# Reading a STAS domain surface through its binder

An arginine sits at the start of a helix on our target, a STAS domain-containing protein from Archaea. It offers a binder a positive charge to pair with, a long stem to lean against and a backbone to hydrogen-bond to. Nearby loops display phenylalanine rings.

The target sequence: MVKRILLSQEFGNNIFTRRTISAFFEKINSRKEAEIMLDFKSVDFISRSCADEYLKQKEESSKKIVERNMSQEICSMFNAVQSQYEKKGFTVSFVNCINNNKKIPA

The starting minibinder, 64 residues long: SYTEDEAEQLVIELDAQLEVVVEAGDIPGLKRVIKKIEKVENESKFLKAYYKGGRSTLKQMENQ

Structure prediction before any mutation:
């Protein structure tokens, strides 16, 4: 029931384009599994625009999406984007870095 | 030097420029954006990460 996807195999080590994120979510949203585990092992960087697109896509997805193995840099970028939405009063899906590997979020 | 808000605006602007050149496969353009990031990389941890990620991506694109 849970599908594990290695994001480094999908994107390589650096994630720079929104279109890549949106195309990826189209693929996972069409899967039969209700829960998708996205494994950030070996993903070194995500751009601000890609983190933004990821959060929007996660909010719109019907899947239960769980993130694992995010580095501190990845967590920091997601936290920065989430914080900006909160300042503007918008609600977006949350990426929980506290439970990822017990590192402190940026 | 830059304030925290000014550094955040730099990230937003440079991110947009990076996306354009990476999506287009524009290697000369990517090199130019990376040089802009290098000049300001010490203004935030995000700009340092963009510099490293940008250089890694340039190497990947040059090898395609």

Every structure and outcome here is predicted by computer, with nothing measured at the bench.

That arginine is target R48. At the start, the binder's helix 1 meets it with E8, V11 and I12, then runs past target F16, T17 and R19. Helix 3 lays F46 against the target helix carrying M77, and Y50 against target F45. A script chooses the replacements and applies them to the best design so far, the parent sequence. Replacements always refer to the binder.

## 1. L18I/V22W

With L18I/V22W in helix 1, the design comes out behind in the prediction. Isoleucine rests on target F16 as leucine did, and tryptophan hydrogen-bonds to target T17, which valine only grazed. These contacts don't explain the setback.

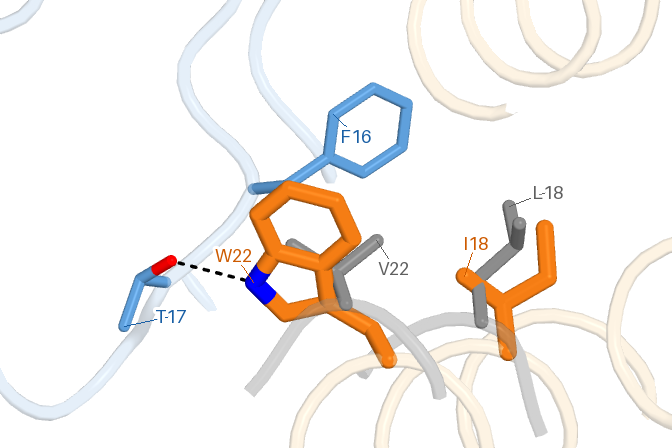
L18I/V22W near target F16 and T17, with old side chains in gray, new ones in orange and target residues in blue. Dashes in these pictures mark polar contacts in a single prediction; the description keeps to bonds found in a majority of the models.

## 2. A49G

A49G, in helix 3, comes out ahead and becomes the parent sequence. Alanine's methyl group sat against target F45, whereas glycine only brushes target F45 and E73. Binder V11, S56 and T57 also lose contacts, so the gain has no obvious source at the interface.

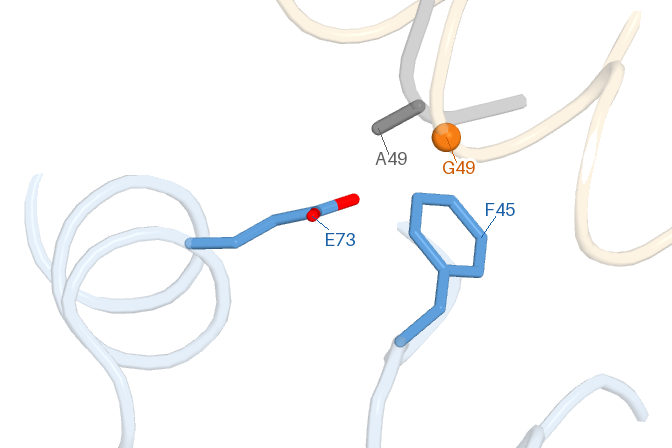
A49G beside target F45 and E73.

## 3. E8D

E8D in helix 1 finishes about level with the parent sequence and is not kept. The shorter acid gives up the salt bridge to target R48 and just reaches target Q84, suggesting that this bridge is dispensable here.

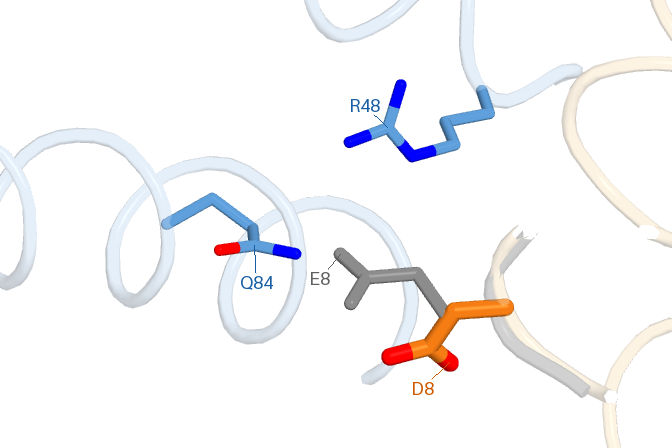
E8D with target R48 and Q84.

## 4. Y50H

The prediction puts Y50H, in helix 3, far behind. Histidine retains tyrosine's contacts with target F45 and S47 and its hydrogen bond to the target R48 backbone, but leans on target R48 in place of M77. Losing the methionine contact may be costly in this parent sequence.

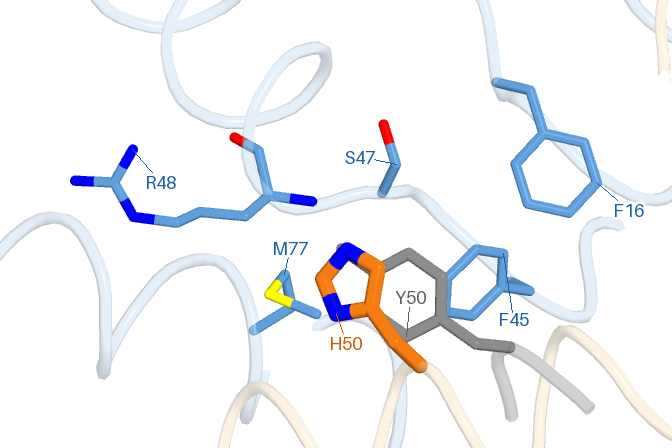
Y50H among target F16, F45, S47, R48 and M77.

## 5. G49A/Y50T

Together, G49A/Y50T in helix 3 come out far behind. The binder cannot be placed reliably on the target, leaving no new contacts to read. Short, branched threonine probably cannot cover the surface that tyrosine did, though its effect is not isolated.

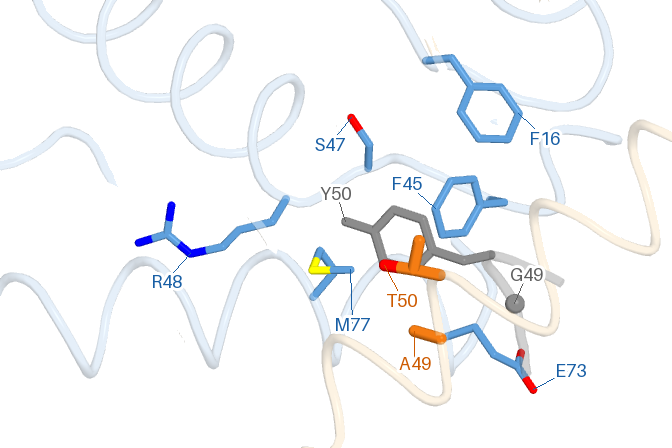
G49A/Y50T with target F45, R48, E73, M77 and their neighbours.

## 6. G49R/S56L

G49R/S56L, also in helix 3, lands far behind, with no trustworthy arrangement of the complex. The old glycine skimmed target F45 and E73, and the serine skimmed target N14. Larger side chains may crowd these spots, but either replacement could be responsible.

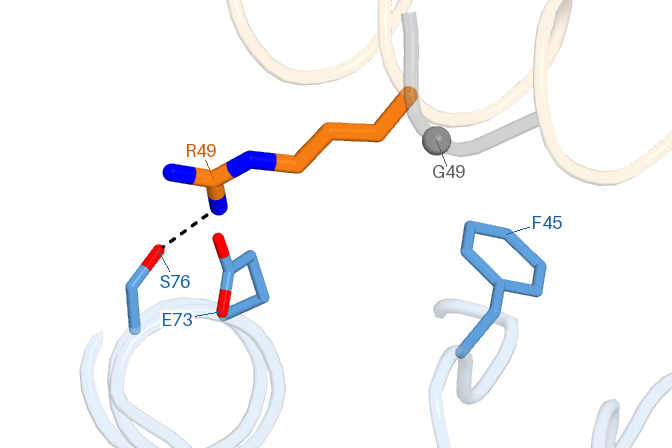
G49R near target F45, E73 and S76.

## 7. S56W

The helix 3 replacement S56W comes out behind. Serine lay lightly against target N14, while tryptophan finds no lasting partner for its large ring. On helix 1, E19 trades its contact with target T17 for a salt bridge to target R18, and D15 loses its hydrogen bond to target S47. The added bulk may shift the whole binder.

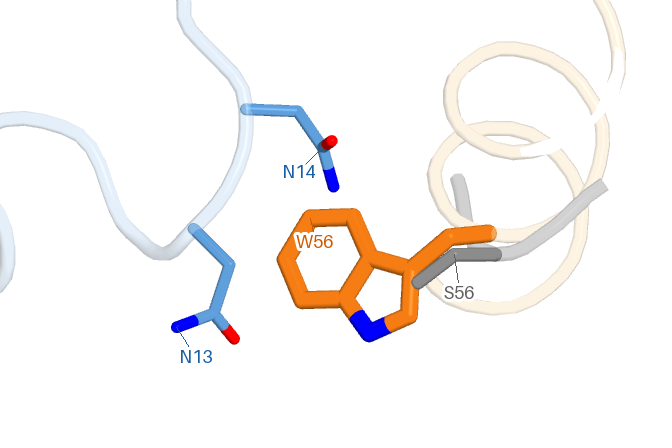
S56W beside target N13 and N14.

## 8. F46I

F46I in helix 3 falls behind in the prediction. Phenylalanine spread across target S76, M77 and A80, but isoleucine hardly reaches the last two. Contacts gained by binder E8, V11 and S56 don't compensate, so this patch seems to need the ring's reach as well as its greasiness.

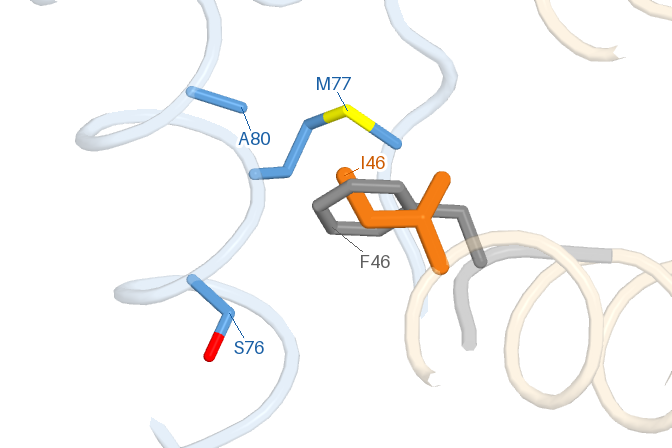
F46I facing target S76, M77 and A80.

## 9. E8I/E19D

The design carrying E8I/E19D in helix 1 comes out behind. Isoleucine cannot form the salt bridge to target R48 and finds no steady substitute. Aspartate preserves the hydrogen bond to the target R18 backbone but no longer lies against target T17. Either loss could matter, despite some new packing elsewhere.

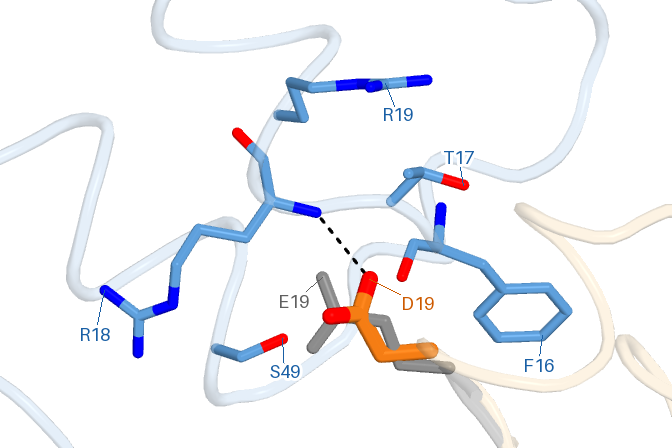
E19D with target F16, T17, R18, R19 and S49.

## 10. V40Y/G49A

V40Y/G49A, spanning helices 2 and 3, ends up behind. Position 40 has no consistent target contact with either side chain, and alanine restores the packing against target F45. Undoing design 2 could account for the result, although tyrosine may contribute.

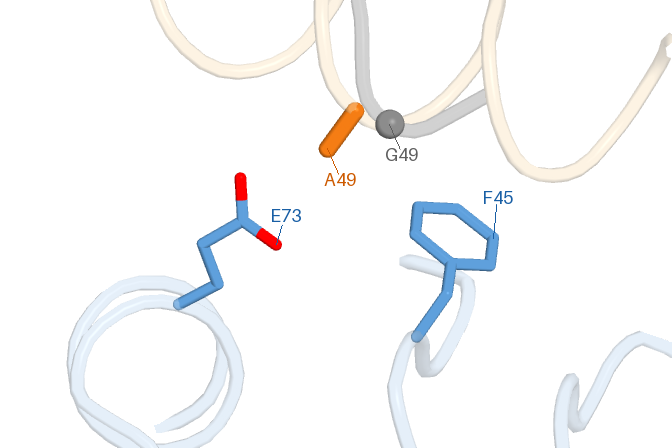
G49A next to target F45 and E73.

## 11. E23L

In helix 1, E23L comes out far behind. Leucine sits against target T17 just as glutamate did, but has no charge to pair with target R19. That points to the salt bridge as the valuable part of this position.

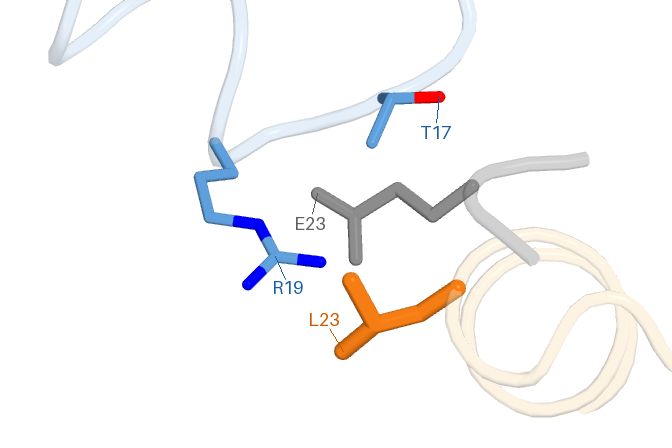
E23L with target T17 and R19.

## 12. E23Q/F46A

E23Q/F46A changes helices 1 and 3, and the prediction places it far behind. Neutral glutamine loses the salt bridge and only grazes target T17 and R19. Alanine leaves the target S76, M77 and A80 patch, making only faint contact with target F45. Both losses echo earlier designs, but their shares cannot be separated.

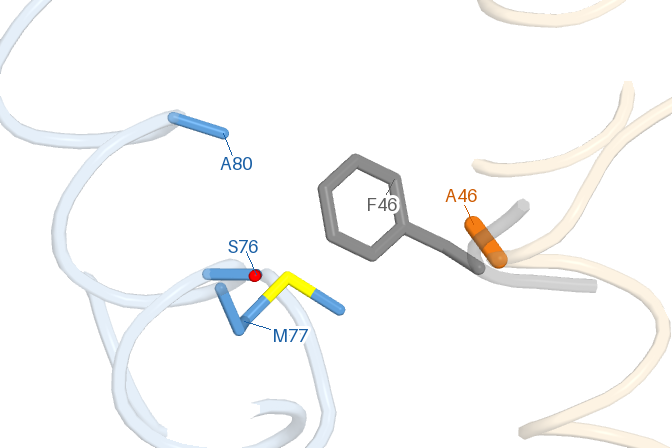
F46A opposite target S76, M77 and A80.

## 13. F46G/G54P

With F46G/G54P in helix 3, the design finishes far behind, and its position on the target is uncertain. Glycine removes the ring that covered target S76, M77 and A80, while proline replaces a glycine near target F16. Both new residues tend to destabilize helices, so the fold may suffer too.

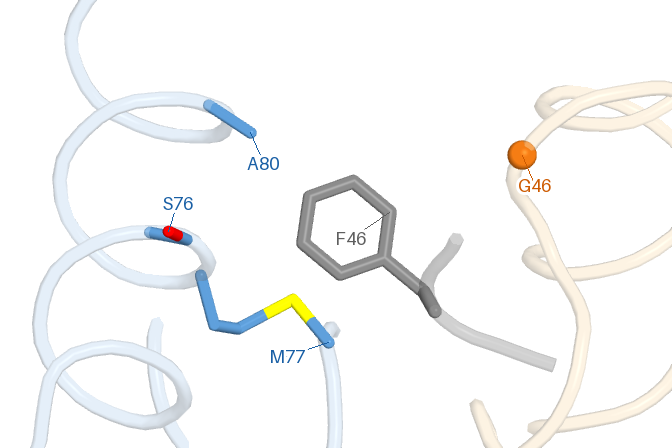
F46G laid onto the parent sequence's pose, with target S76, M77 and A80.

## 14. E23D

E23D in helix 1 comes out roughly even, and the parent sequence stays. Aspartate drops the packing against target T17 but holds the salt bridge to target R19. Leucine did the reverse in design 11, so charge appears to matter more here than length.

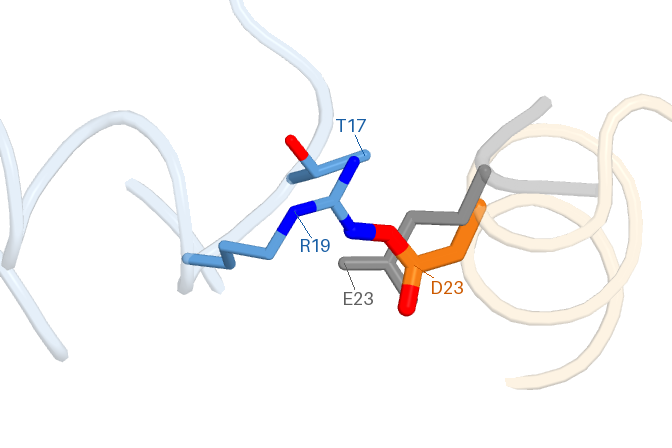
E23D beside target T17 and R19.

## 15. E8D/G53F

E8D/G53F, in helices 1 and 3, comes out ahead in the prediction, and both replacements enter the parent sequence. Where glycine scarcely met target N14 and F16, phenylalanine nestles against both and against target F45. Aspartate again loses the bridge to target R48. Elsewhere, binder V11 returns to target R48, binder E19 moves from target T17 and R18 to F16, and binder D15 lets go of target S47.

Because E8D alone made little difference to the same parent sequence, G53F is the likely source of the gain. An aromatic ring suits a spot lined by the target's own rings.

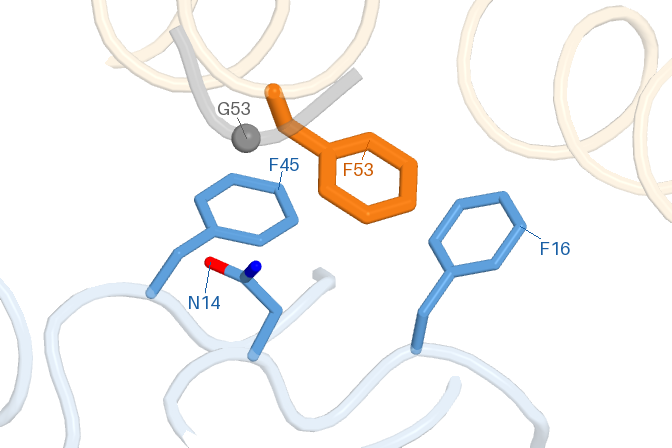
G53F among target N14, F16 and F45.

## 16. Y50H

Applied to this parent sequence, Y50H comes out ahead and is kept. Histidine maintains the contacts with target F45 and S47 and the backbone hydrogen bond to target R48, and adds packing against that arginine. Binder E19 regains target T17, and binder K45 hydrogen-bonds to target S76.

The same replacement fell far behind in design 4, before E8D/G53F. This time the tyrosine was no longer resting on target M77, so there may have been less to lose. Binder F53 may also supply aromatic packing that once depended on tyrosine.

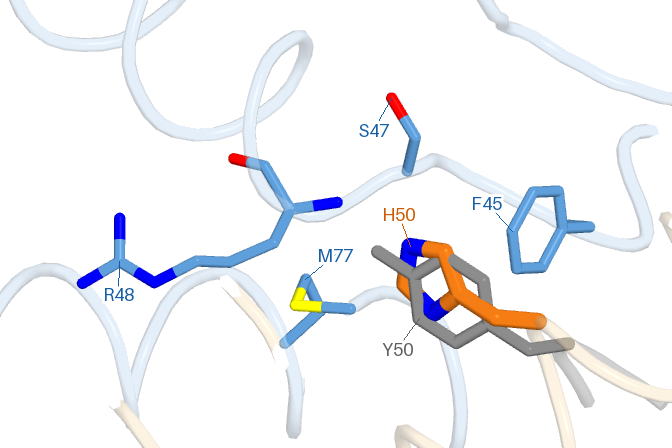
Y50H with target F45, S47, R48 and M77.

## 17. H50W

H50W in helix 3 drops far behind, and no dependable model of the complex emerges. Histidine fitted against target F45, S47 and R48. Tryptophan's fused rings may be too bulky to sit there and keep the backbone hydrogen bond.

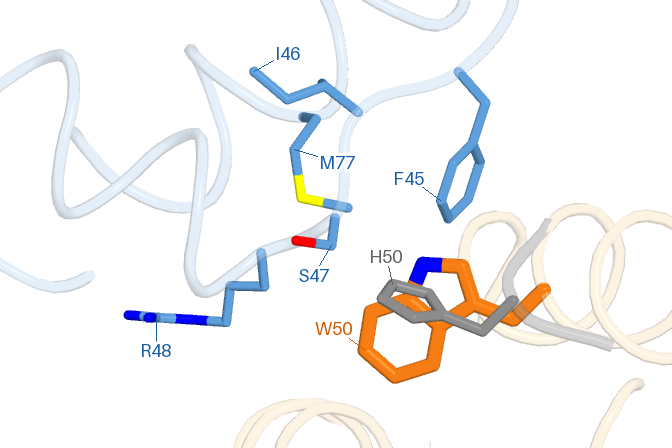
H50W near target F45, I46, S47, R48 and M77.

## 18. G49A

On its own, G49A in helix 3 roughly ties with the parent sequence and is not adopted. Alanine again settles on target F45, and binder E19 gains a hydrogen bond to target S49. Meanwhile, binder D5 loses its bond to target Q84, and binder D8 and D15 lose polar links to target R48. Glycine's earlier advantage seems to depend on the surrounding sequence.

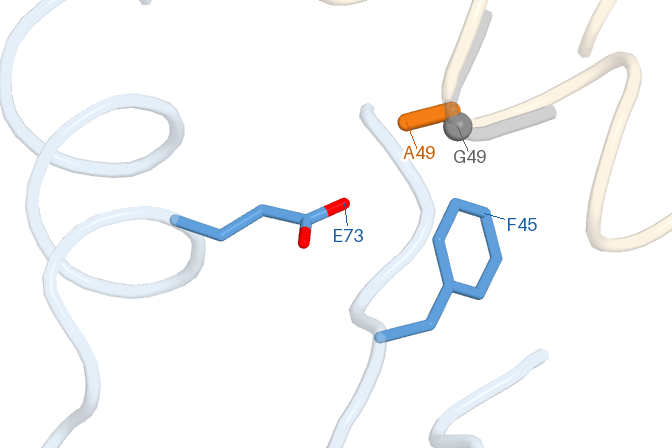
G49A alongside target F45 and E73.

## The final design

Design 16 is the best overall. It carries E8D/A49G/Y50H/G53F and comes out far ahead of the start, with a confidently predicted interface.

Its sequence: SYTEDEADQLVIELDAQLEVVVEAGDIPGLKRVIKKIEKVENESKFLKGHYKFGRSTLKQMENQ

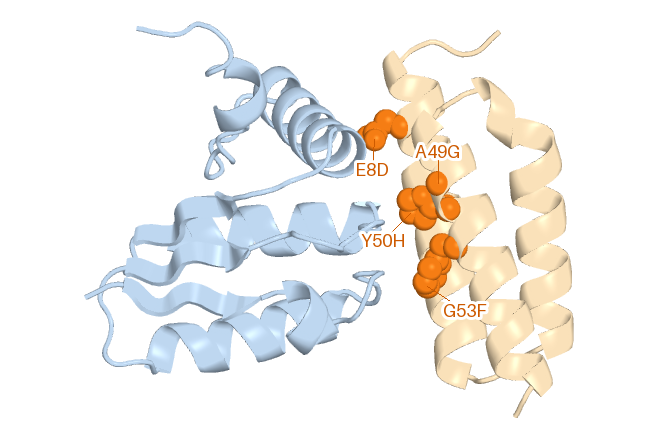
The whole final complex, with the target in pale blue, the binder in pale orange and side chains that differ from the start as orange spheres.

## What this target wants

On binder helix 3, the predictions favor rings: phenylalanine at 46 over target S76, M77 and A80, and phenylalanine at 53 against target N14, F16 and F45. At 50 they favor a ring that can hydrogen-bond to the target R48 backbone, tyrosine before E8D/G53F and histidine afterwards. Position 49 is best kept small, with glycine matching or beating alanine.

On binder helix 1, they favor an acid at 23, either glutamate or aspartate, to pair with target R19. Position 8 also accepts either acid, and D8 does bridge to target R48 in the final model. There, binder V11 and I12 flank the same arginine, and binder D15 hydrogen-bonds to target R48 and S49. Binder L18 and V22 cover target F16, while binder E4 and D5 pair with target K87. None of these supporting positions was tested alone.

The predictions argue against removing the charge at binder position 23, shrinking the side chain at 46, or placing tryptophan at 50 or 56. They also favor retesting a rejected replacement once its neighbours have changed.